# A minibinder on the helical surface of Csm2

The binder covers a helical surface of the CRISPR system Cms protein Csm2, where isoleucine, leucine and tyrosine side chains lie among positively charged lysines and an arginine. It is a minibinder of 75 residues that lays two helices against this surface.

Target sequence: MTNNNQNRNNNNYNKNNNQNNKAITPSKNPTTGEIDIEKTIKENKNNMPTTTQLRLLLSNSVIVKNKIELEKNTKNNEDYKISEELQNEIKYLLIKHIYQCGRDESIKRFDEGFDISKKLKEISDSKLKFDQYYRYLEEIVAYVKYYKG

Starting binder sequence: MTKKEKVYSEALDVIMKVLPKVLKKYPQWTEENVEELARKMLEELKKLEPDITPDQFKRKLENAALEVERKRRAQ

This is the structural model for those sequences.
């Protein structure tokens, strides 16, 4: 076997499989700097969690969304801030997501690739930030369904 | 960033570190046990004092996990 020279000289064939082949590597829109959700999912589809795994996070998020919409409509307040009670619901949503990250490596890698925990921490009392998080998650689930099936 | 917001953010970071370790320590826990811990962690977040350190909060979370385990074994 004469391939020892290849080993010394640049083991490119041995590196065709990148170190983090299970990791989800975000693709960013060069114009905005934001994560290109569709491209990221398309390029990482084998490493994305299933739609069933993501449905739990989406379902829990929908429950909180509906409570926030009701509270906003009830208060009829142009300068609406999410109540402390519902902020605690968002914190609980985050804790449950962290639990799933600890239980399921594909959820953990999804979290790391798409900054889900980070985005949830940043909501605080802001309905705008909650809506941005929710639409982001909704879009992710839609593309996972499309590309992963 | 307010002092309250900083203390809260650090407490969440502690939860993100502690919760996976607890799950590894207690692989026999049911979903009900994990849900009980999650509720206890939320209650600790709601009670945060402005001067709590990350180590003090970590100890509160570890004690909460011990309480869940004691209850599980007593059933």
């Amino acid at each position: 076997m004469t391939n020892n020279n290849q080993n010394r000289n640049n083991n490119n064939y041995n590196k065709n499989n990148n170190q983090n082949n299970k990791a989800i590597t975000p693709s960013k829109n060069p114009t905005t700097g934001e994560i290109d959700i569709e491209k990221t999912i398309k390029e990482n589809k084998n490493n994305m969690p299933t739609t069933t795994q993501l449905r739990l996070l989406l379902s829990n998020s929908v429950i909180v969304k509906n409570k926030i919409e009701l509270e906003k409509n009830t208060k009829n307040n142009e300068d609406y801030k999410i109540s402390e009670e519902l902020q605690n619901e968002i914190k609980y949503l985050l804790i449950k997501h962290i639990y799933q990250c600890g239980r399921d490596e594909s959820i953990k890698r999804f979290d790391e690739g798409f900054d889900i925990s980070k985005k949830l921490k940043e909501i605080s009392d802001s309905k705008l930030k909650f809506d941005q998080y929710y639409r982001y998650l909704e879009e992710i689930v839609a593309y996972v369904k499309y590309y992963k099936g | 960033m307010t002092k309250k917001e900083k203390v809260y953010s650090e407490a969440l970071d502690v939860i993100m570190k502690v919760l996976p370790k607890v799950l590894k320590k207690y692989p026999q826990w049911t979903e009900e046990n994990v849900e009980e811990l999650a509720r206890k962690m939320l209650e600790e977040l709601k009670k945060l004092e402005p001067d709590i350190t990350p180590d003090q909060f970590k100890r509160k979370l570890e004690n909460a996990a011990l309480e869940v385990e004691r209850k599980r074994r007593a059933q």

Every structure here, and every gain, loss or lack of change, is estimated by computation rather than measured. Each mutant carries one mutation in the binder and is compared with the current lead, the best design up to that point, beginning with the starting sequence.

## Contacts along the two binder helices

What happens when Leu45, in helix 2, is changed to Gln? Predicted affinity falls sharply. The leucine only grazes target Lys91 and Ile95, yet with glutamine the binder has no reliable placement. A polar amide may be a poor fit here, possibly for the binder's own packing, but such light contacts do not explain the size of the loss.

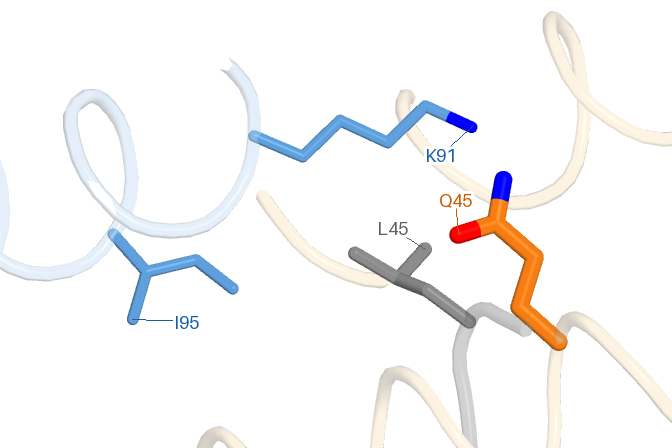
Leu45 to Gln beside target Lys91 and Ile95, with the old side chain in gray, the new one in orange and target residues in blue. These views use one predicted model apiece and draw its polar contacts as dashes; a bond that most other predictions lack is treated as absent in the text.

How does Asp13 to Trp, in helix 1, fare? This mutant is predicted to bind worse. The aspartate forms a salt bridge with target Lys121, which a bulky, uncharged indole cannot make. Losing that charge pair is a likely cause, although the mutant's position on the target is too uncertain to show what the tryptophan does.

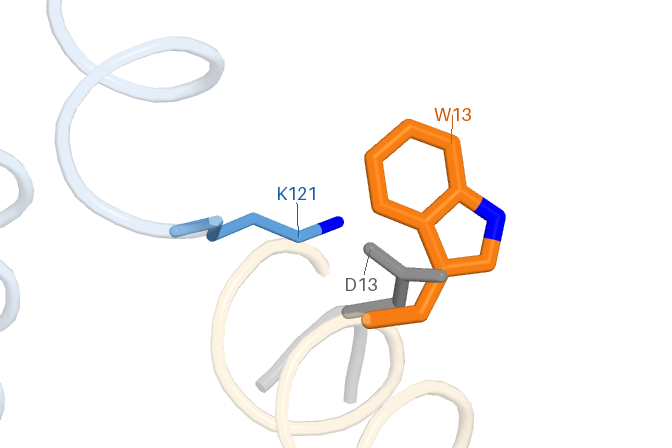
Asp13 to Trp, shown with target Lys121.

What is the effect of Tyr8 to Phe in helix 1? Predicted binding is about the same, and the starting design remains the current lead. Either ring rests against target Lys91, suggesting that the hydroxyl adds little. Elsewhere contacts are traded: binder Pro20 meets target Gly102, binder Leu42 exchanges target Asn88 for Lys91, and binder Ile15 leaves target Ile95.

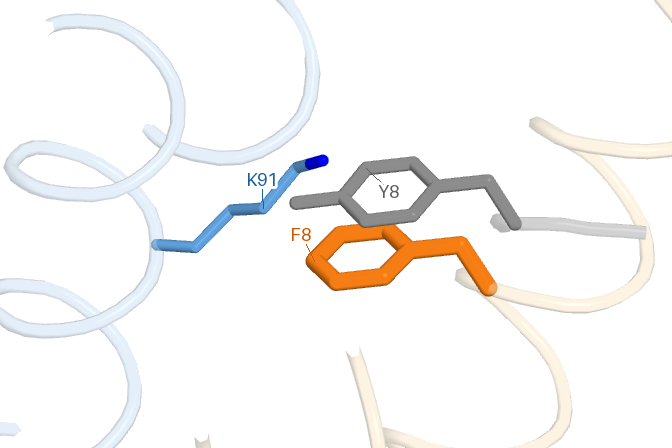
Tyr8 to Phe next to target Lys91.

## Around target Tyr99 and Lys121

What does Val34 to Thr do in helix 2? It is disfavored by the calculation. Valine lies against target Tyr99, whereas the mutant yields no trustworthy arrangement of the complex. Threonine has nearly the same shape with a hydroxyl in place of a methyl, so the site probably prefers a fully nonpolar side chain.

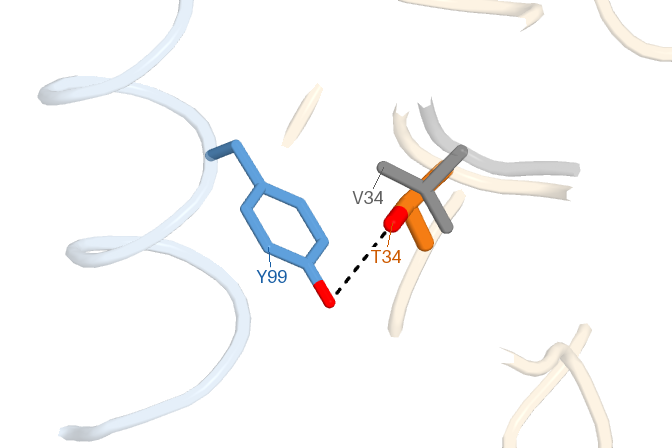
Val34 to Thr alongside target Tyr99.

And Leu19 to Met, in helix 1? Predicted affinity rises, and this mutant becomes the current lead. Like leucine, methionine contacts target Ile98 and Tyr99. In addition, binder Leu23 now reaches target Gly102 and binder Met41 reaches target Ile95. The flexible, unbranched side chain may let both helices settle more closely onto the surface.

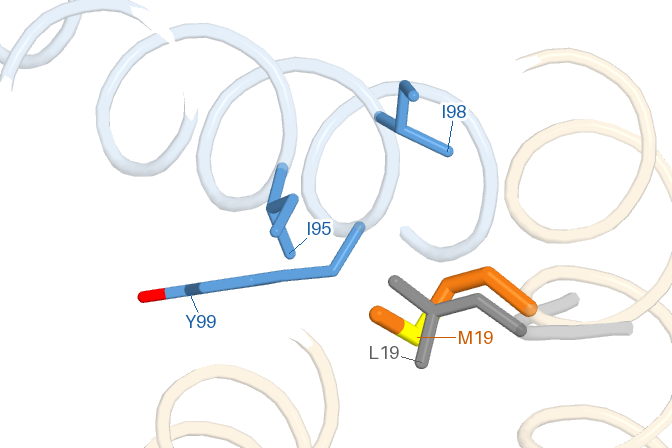
Leu19 to Met among target Ile95, Ile98 and Tyr99.

With Met19 in place, what follows from Glu35 to Tyr in helix 2? The predicted effect is strongly negative. The glutamate, which hydrogen bonds to target Tyr92 in the starting design, only brushes target Tyr92 and Tyr99 in the current lead. The mutant cannot be placed with confidence. A large ring may crowd those tyrosines, or the negative charge may matter near a lysine-rich surface; the contacts do not settle which.

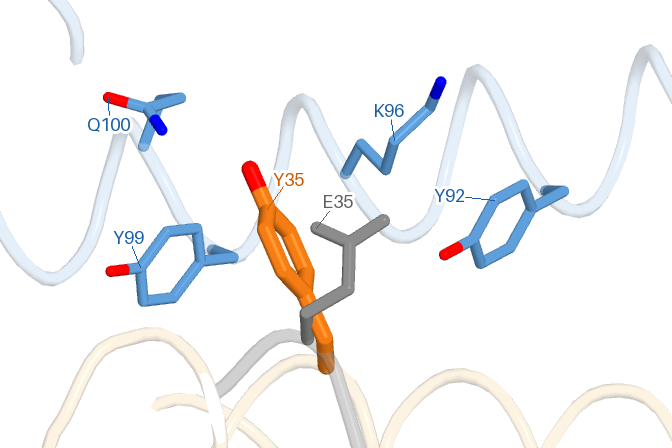
Glu35 to Tyr near target Tyr92, Lys96, Tyr99 and Gln100.

How does the current lead respond to Asp13 to Asn? Predicted binding is much weaker. Asparagine still hydrogen bonds to target Lys121, but the salt bridge is gone. So are the hydrogen bond from binder Ser9 to that lysine and the contact between binder Met41 and target Ile95. Because the two side chains are so close in size, the comparison points to the negative charge as the useful feature.

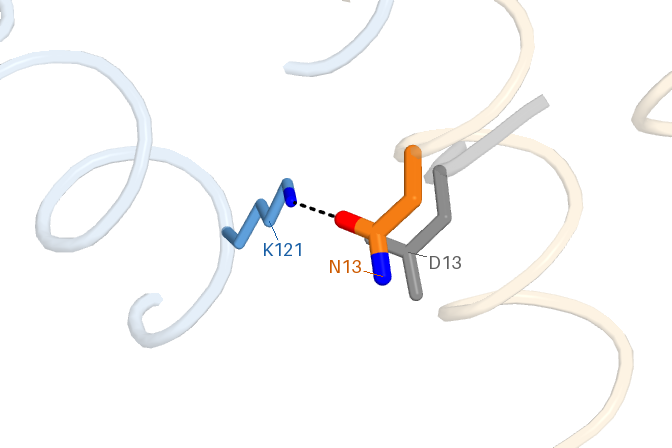
Asp13 to Asn beside target Lys121.

## The patch from target Tyr92 to Tyr99

What comes of Ala38 to Trp in helix 2? The calculation strongly disfavors it. The small alanine touches target Tyr92, and with tryptophan there the binder finds no well-defined position. The rigid double ring is probably too large for the space between the two proteins.

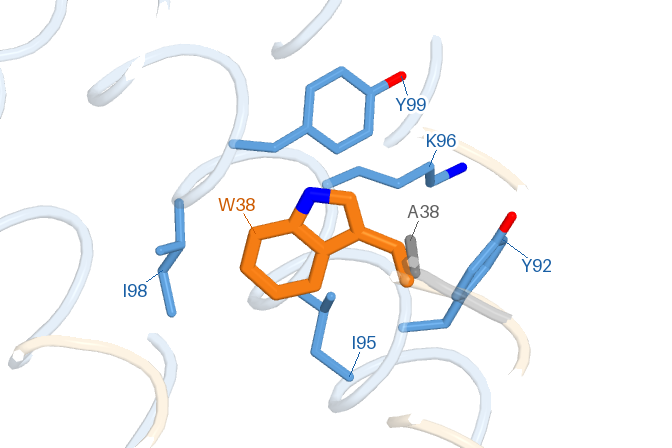
Ala38 to Trp, with the mutant laid onto the earlier design's pose among target Tyr92, Ile95, Lys96, Ile98 and Tyr99.

Where does Met16 to Leu, in helix 1, rank? This mutant is predicted to bind far worse. Methionine lies against target Ile98 and Ser117, while the leucine version gives no dependable model of the complex. Both residues are nonpolar, so shape is the likely issue: leucine is shorter and branched, and may not fit where methionine extends.

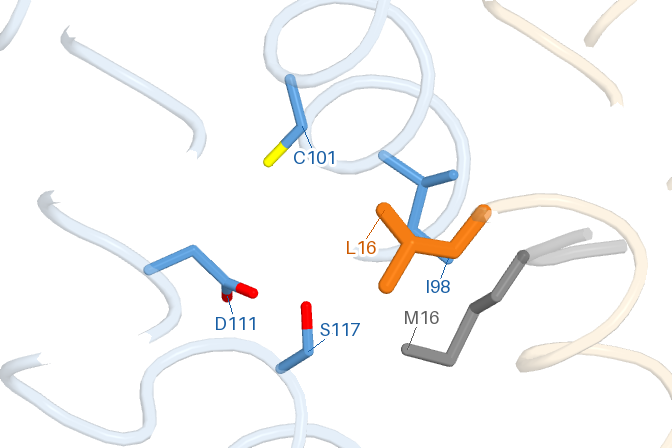
Met16 to Leu, shown with target Ile98, Cys101, Asp111 and Ser117.

What about Ala38 to Met? Predicted binding is much stronger, and the current lead now carries both Met19 and Met38. Where alanine touches only target Tyr92, methionine also reaches target Ile95, Lys96 and Tyr99. Nearby, binder Ile15 moves from target Ile95 to Ile98, binder Leu45 settles against target Ile95, and binder Leu42 leaves target Asn88. A slender, flexible side chain appears to fill space that alanine leaves empty, without the bulk of tryptophan.

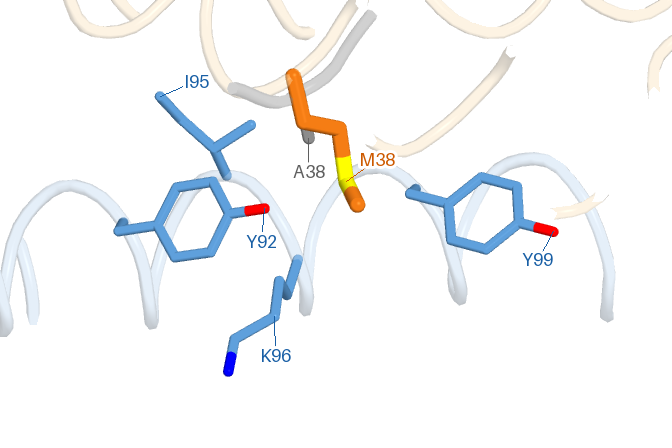
Ala38 to Met among target Tyr92, Ile95, Lys96 and Tyr99.

What does Leu45 to Lys do on this background? Predicted affinity drops steeply. Leucine now rests on target Ile95, but lysine makes no lasting contact with the target and the binder shifts. Binder Ser9 loses its hydrogen bond to target Lys121, and binder Ile15 and Met19 part from target Ile98 and Tyr99, respectively. Together with the glutamine mutant, this suggests that position 45 needs to be nonpolar.

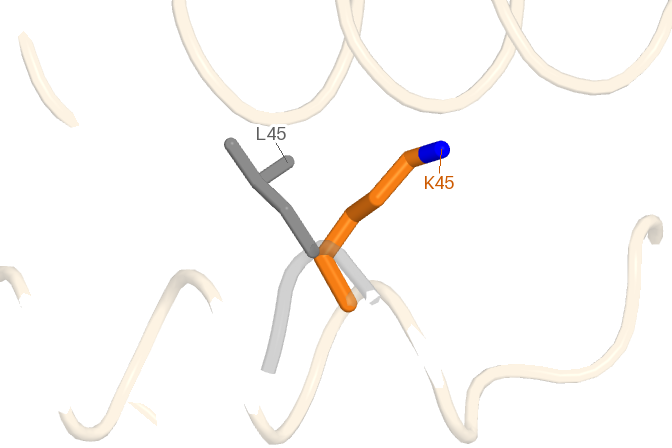
Leu45 to Lys, with the old binder laid onto the new pose and no target residue close enough to be drawn.

How does Met19 to Tyr compare with the current lead? It is heavily disfavored by the calculation. Methionine fits against target Ile98 and Tyr99, and with tyrosine the binding arrangement becomes uncertain. Since this position accommodates leucine and methionine, a rigid ring with a polar tip is probably more than it can hold.

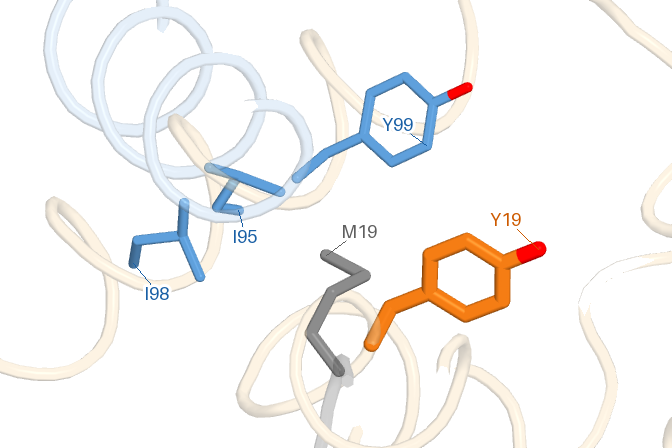
Met19 to Tyr, with the mutant laid onto the earlier design's pose near target Ile95, Ile98 and Tyr99.

What is the result of Met38 to His? The predicted effect is large and negative. Methionine spans target Tyr92, Ile95, Lys96 and Tyr99, whereas no convincing placement emerges for the histidine mutant. A flat, polar imidazole seems unable to stand in for a pliable nonpolar chain.

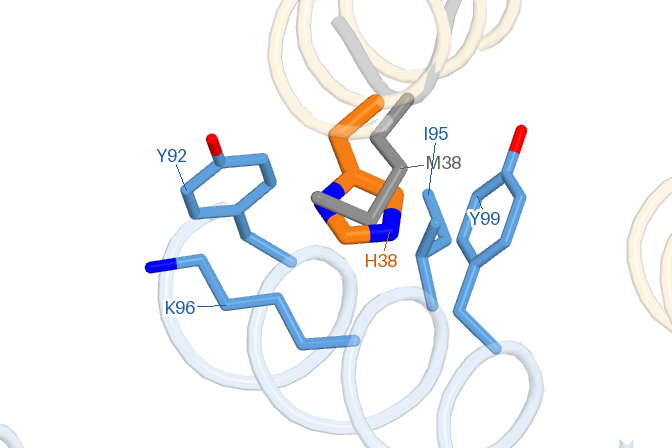
Met38 to His beside target Tyr92, Ile95, Lys96 and Tyr99.

And Met38 to Val? Predicted affinity is essentially unchanged, so the current lead keeps Met38. Valine holds on to target Tyr92 and Ile95 but does not reach Lys96 or Tyr99. Binder Glu35 now touches and hydrogen bonds to target Tyr92, and binder Ile15 regains target Ile95 as binder Leu45 loses it. These adjustments may make up for the shorter reach, so a compact nonpolar residue can also serve here.

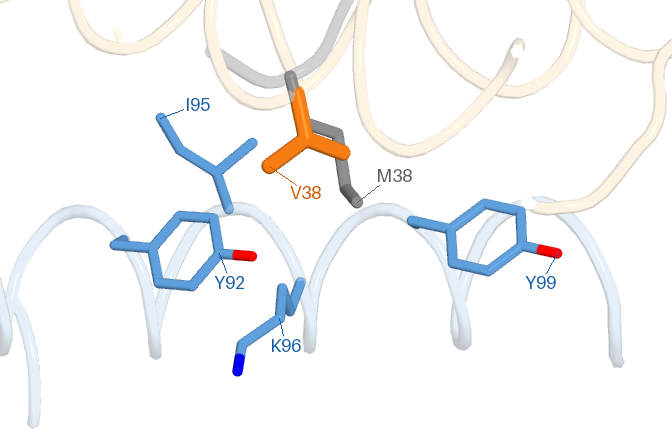
Met38 to Val, shown with target Tyr92, Ile95, Lys96 and Tyr99.

## Helix 1 at target Lys121, helix 2 at target Tyr92

What happens with Asp13 to Arg? The mutant is predicted to bind much worse. The salt bridge to target Lys121 gives way to two positive charges close together, which should repel. Tryptophan, asparagine and arginine differ widely, but all lack the negative charge, and that is the simplest explanation for their losses.

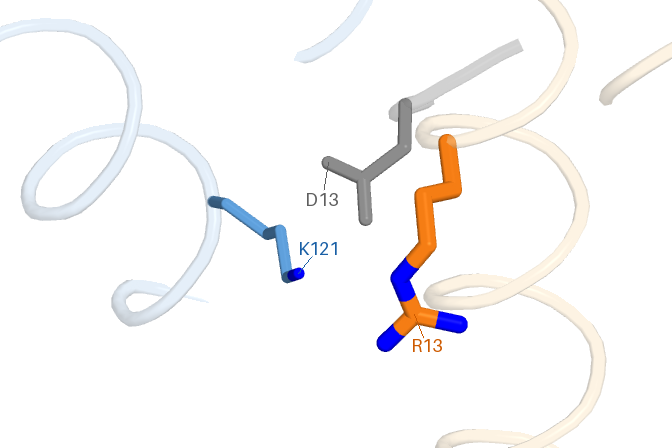
Asp13 to Arg next to target Lys121.

How does Met38 to Tyr turn out? Predicted binding weakens greatly. In place of methionine's fit against target Tyr92, Ile95, Lys96 and Tyr99, there is no complex reliable enough to interpret. Tyrosine joins tryptophan and histidine, suggesting that this site accepts aromatic rings poorly.

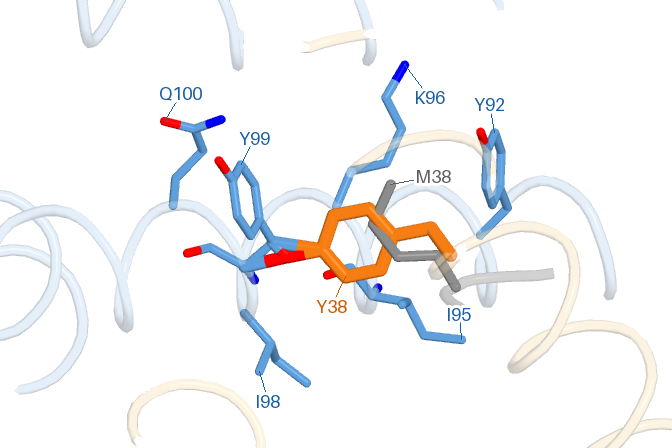
Met38 to Tyr among target Tyr92, Ile95, Lys96, Ile98, Tyr99 and Gln100.

What is the effect of Leu42 to Ile in helix 2? Predicted affinity falls a long way. Leucine sits against target Tyr92 and Ile95, and its isomer leaves the binder's position unresolved. Isoleucine branches closer to the backbone and is less favorable in a helix, and either difference could disturb the fit.

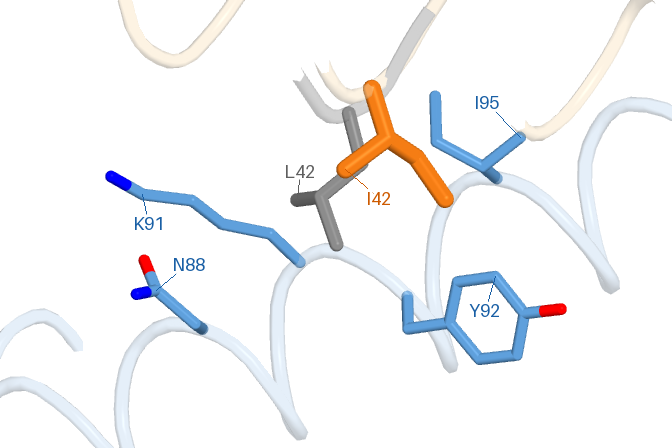
Leu42 to Ile near target Asn88, Lys91, Tyr92 and Ile95.

How does Leu12 to Val, in helix 1, fare? It is favored by the calculation and becomes the current lead. Valine keeps leucine's contacts with target Leu94 and Lys121, and binder Tyr8 now also rests against that lysine. The smaller side chain may leave room for the ring and the lysine to come together.

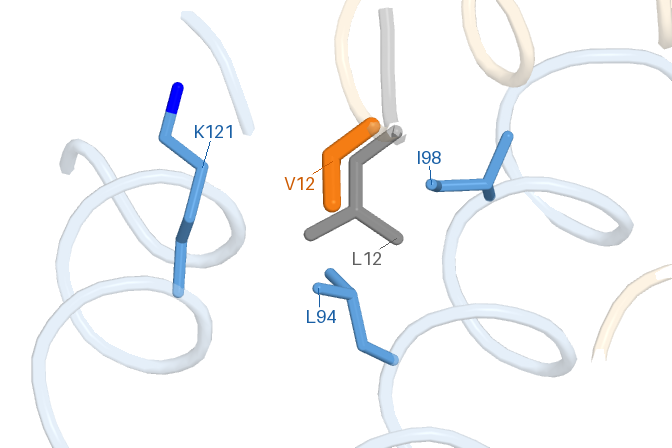
Leu12 to Val beside target Leu94, Ile98 and Lys121.

## The whole interface

The best design of the series combines Leu12 to Val, Leu19 to Met and Ala38 to Met, and it is predicted to bind far better than the starting design.

Final binder sequence: MTKKEKVYSEAVDVIMKVMPKVLKKYPQWTEENVEELMRKMLEELKKLEPDITPDQFKRKLENAALEVERKRRAQ

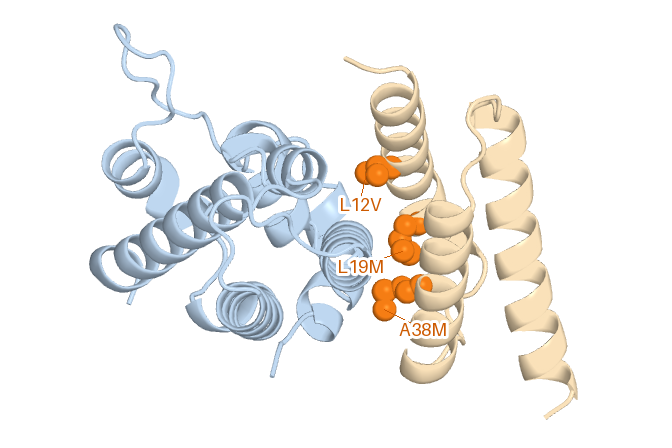
The final complex, with the target in pale blue, the binder in pale orange and the changed side chains, Val12, Met19 and Met38, as orange spheres.

This interface is modelled with confidence. The predictions favor a binder that covers target Tyr92, Ile95, Ile98 and Tyr99 with nonpolar, non-aromatic side chains. On binder helix 2, that means methionine at position 38, where valine does about as well, together with Val34, Leu42 and Leu45. On helix 1, it means flexible methionines at positions 16 and 19.

Around target Lys121, the predictions favor a negative charge at binder position 13, with the small Val12 beside it and a hydrogen bond from binder Ser9. An aromatic ring at binder position 8 covers target Lys91, and tyrosine and phenylalanine do so comparably in the starting design.

The calculations argue against removing or reversing the charge of binder Asp13, putting polar residues at positions 34 or 45, and placing aromatic rings at 19, 35 or 38. Shape appears to matter as much as nonpolar character, since even Met16 to Leu and Leu42 to Ile carry large predicted costs.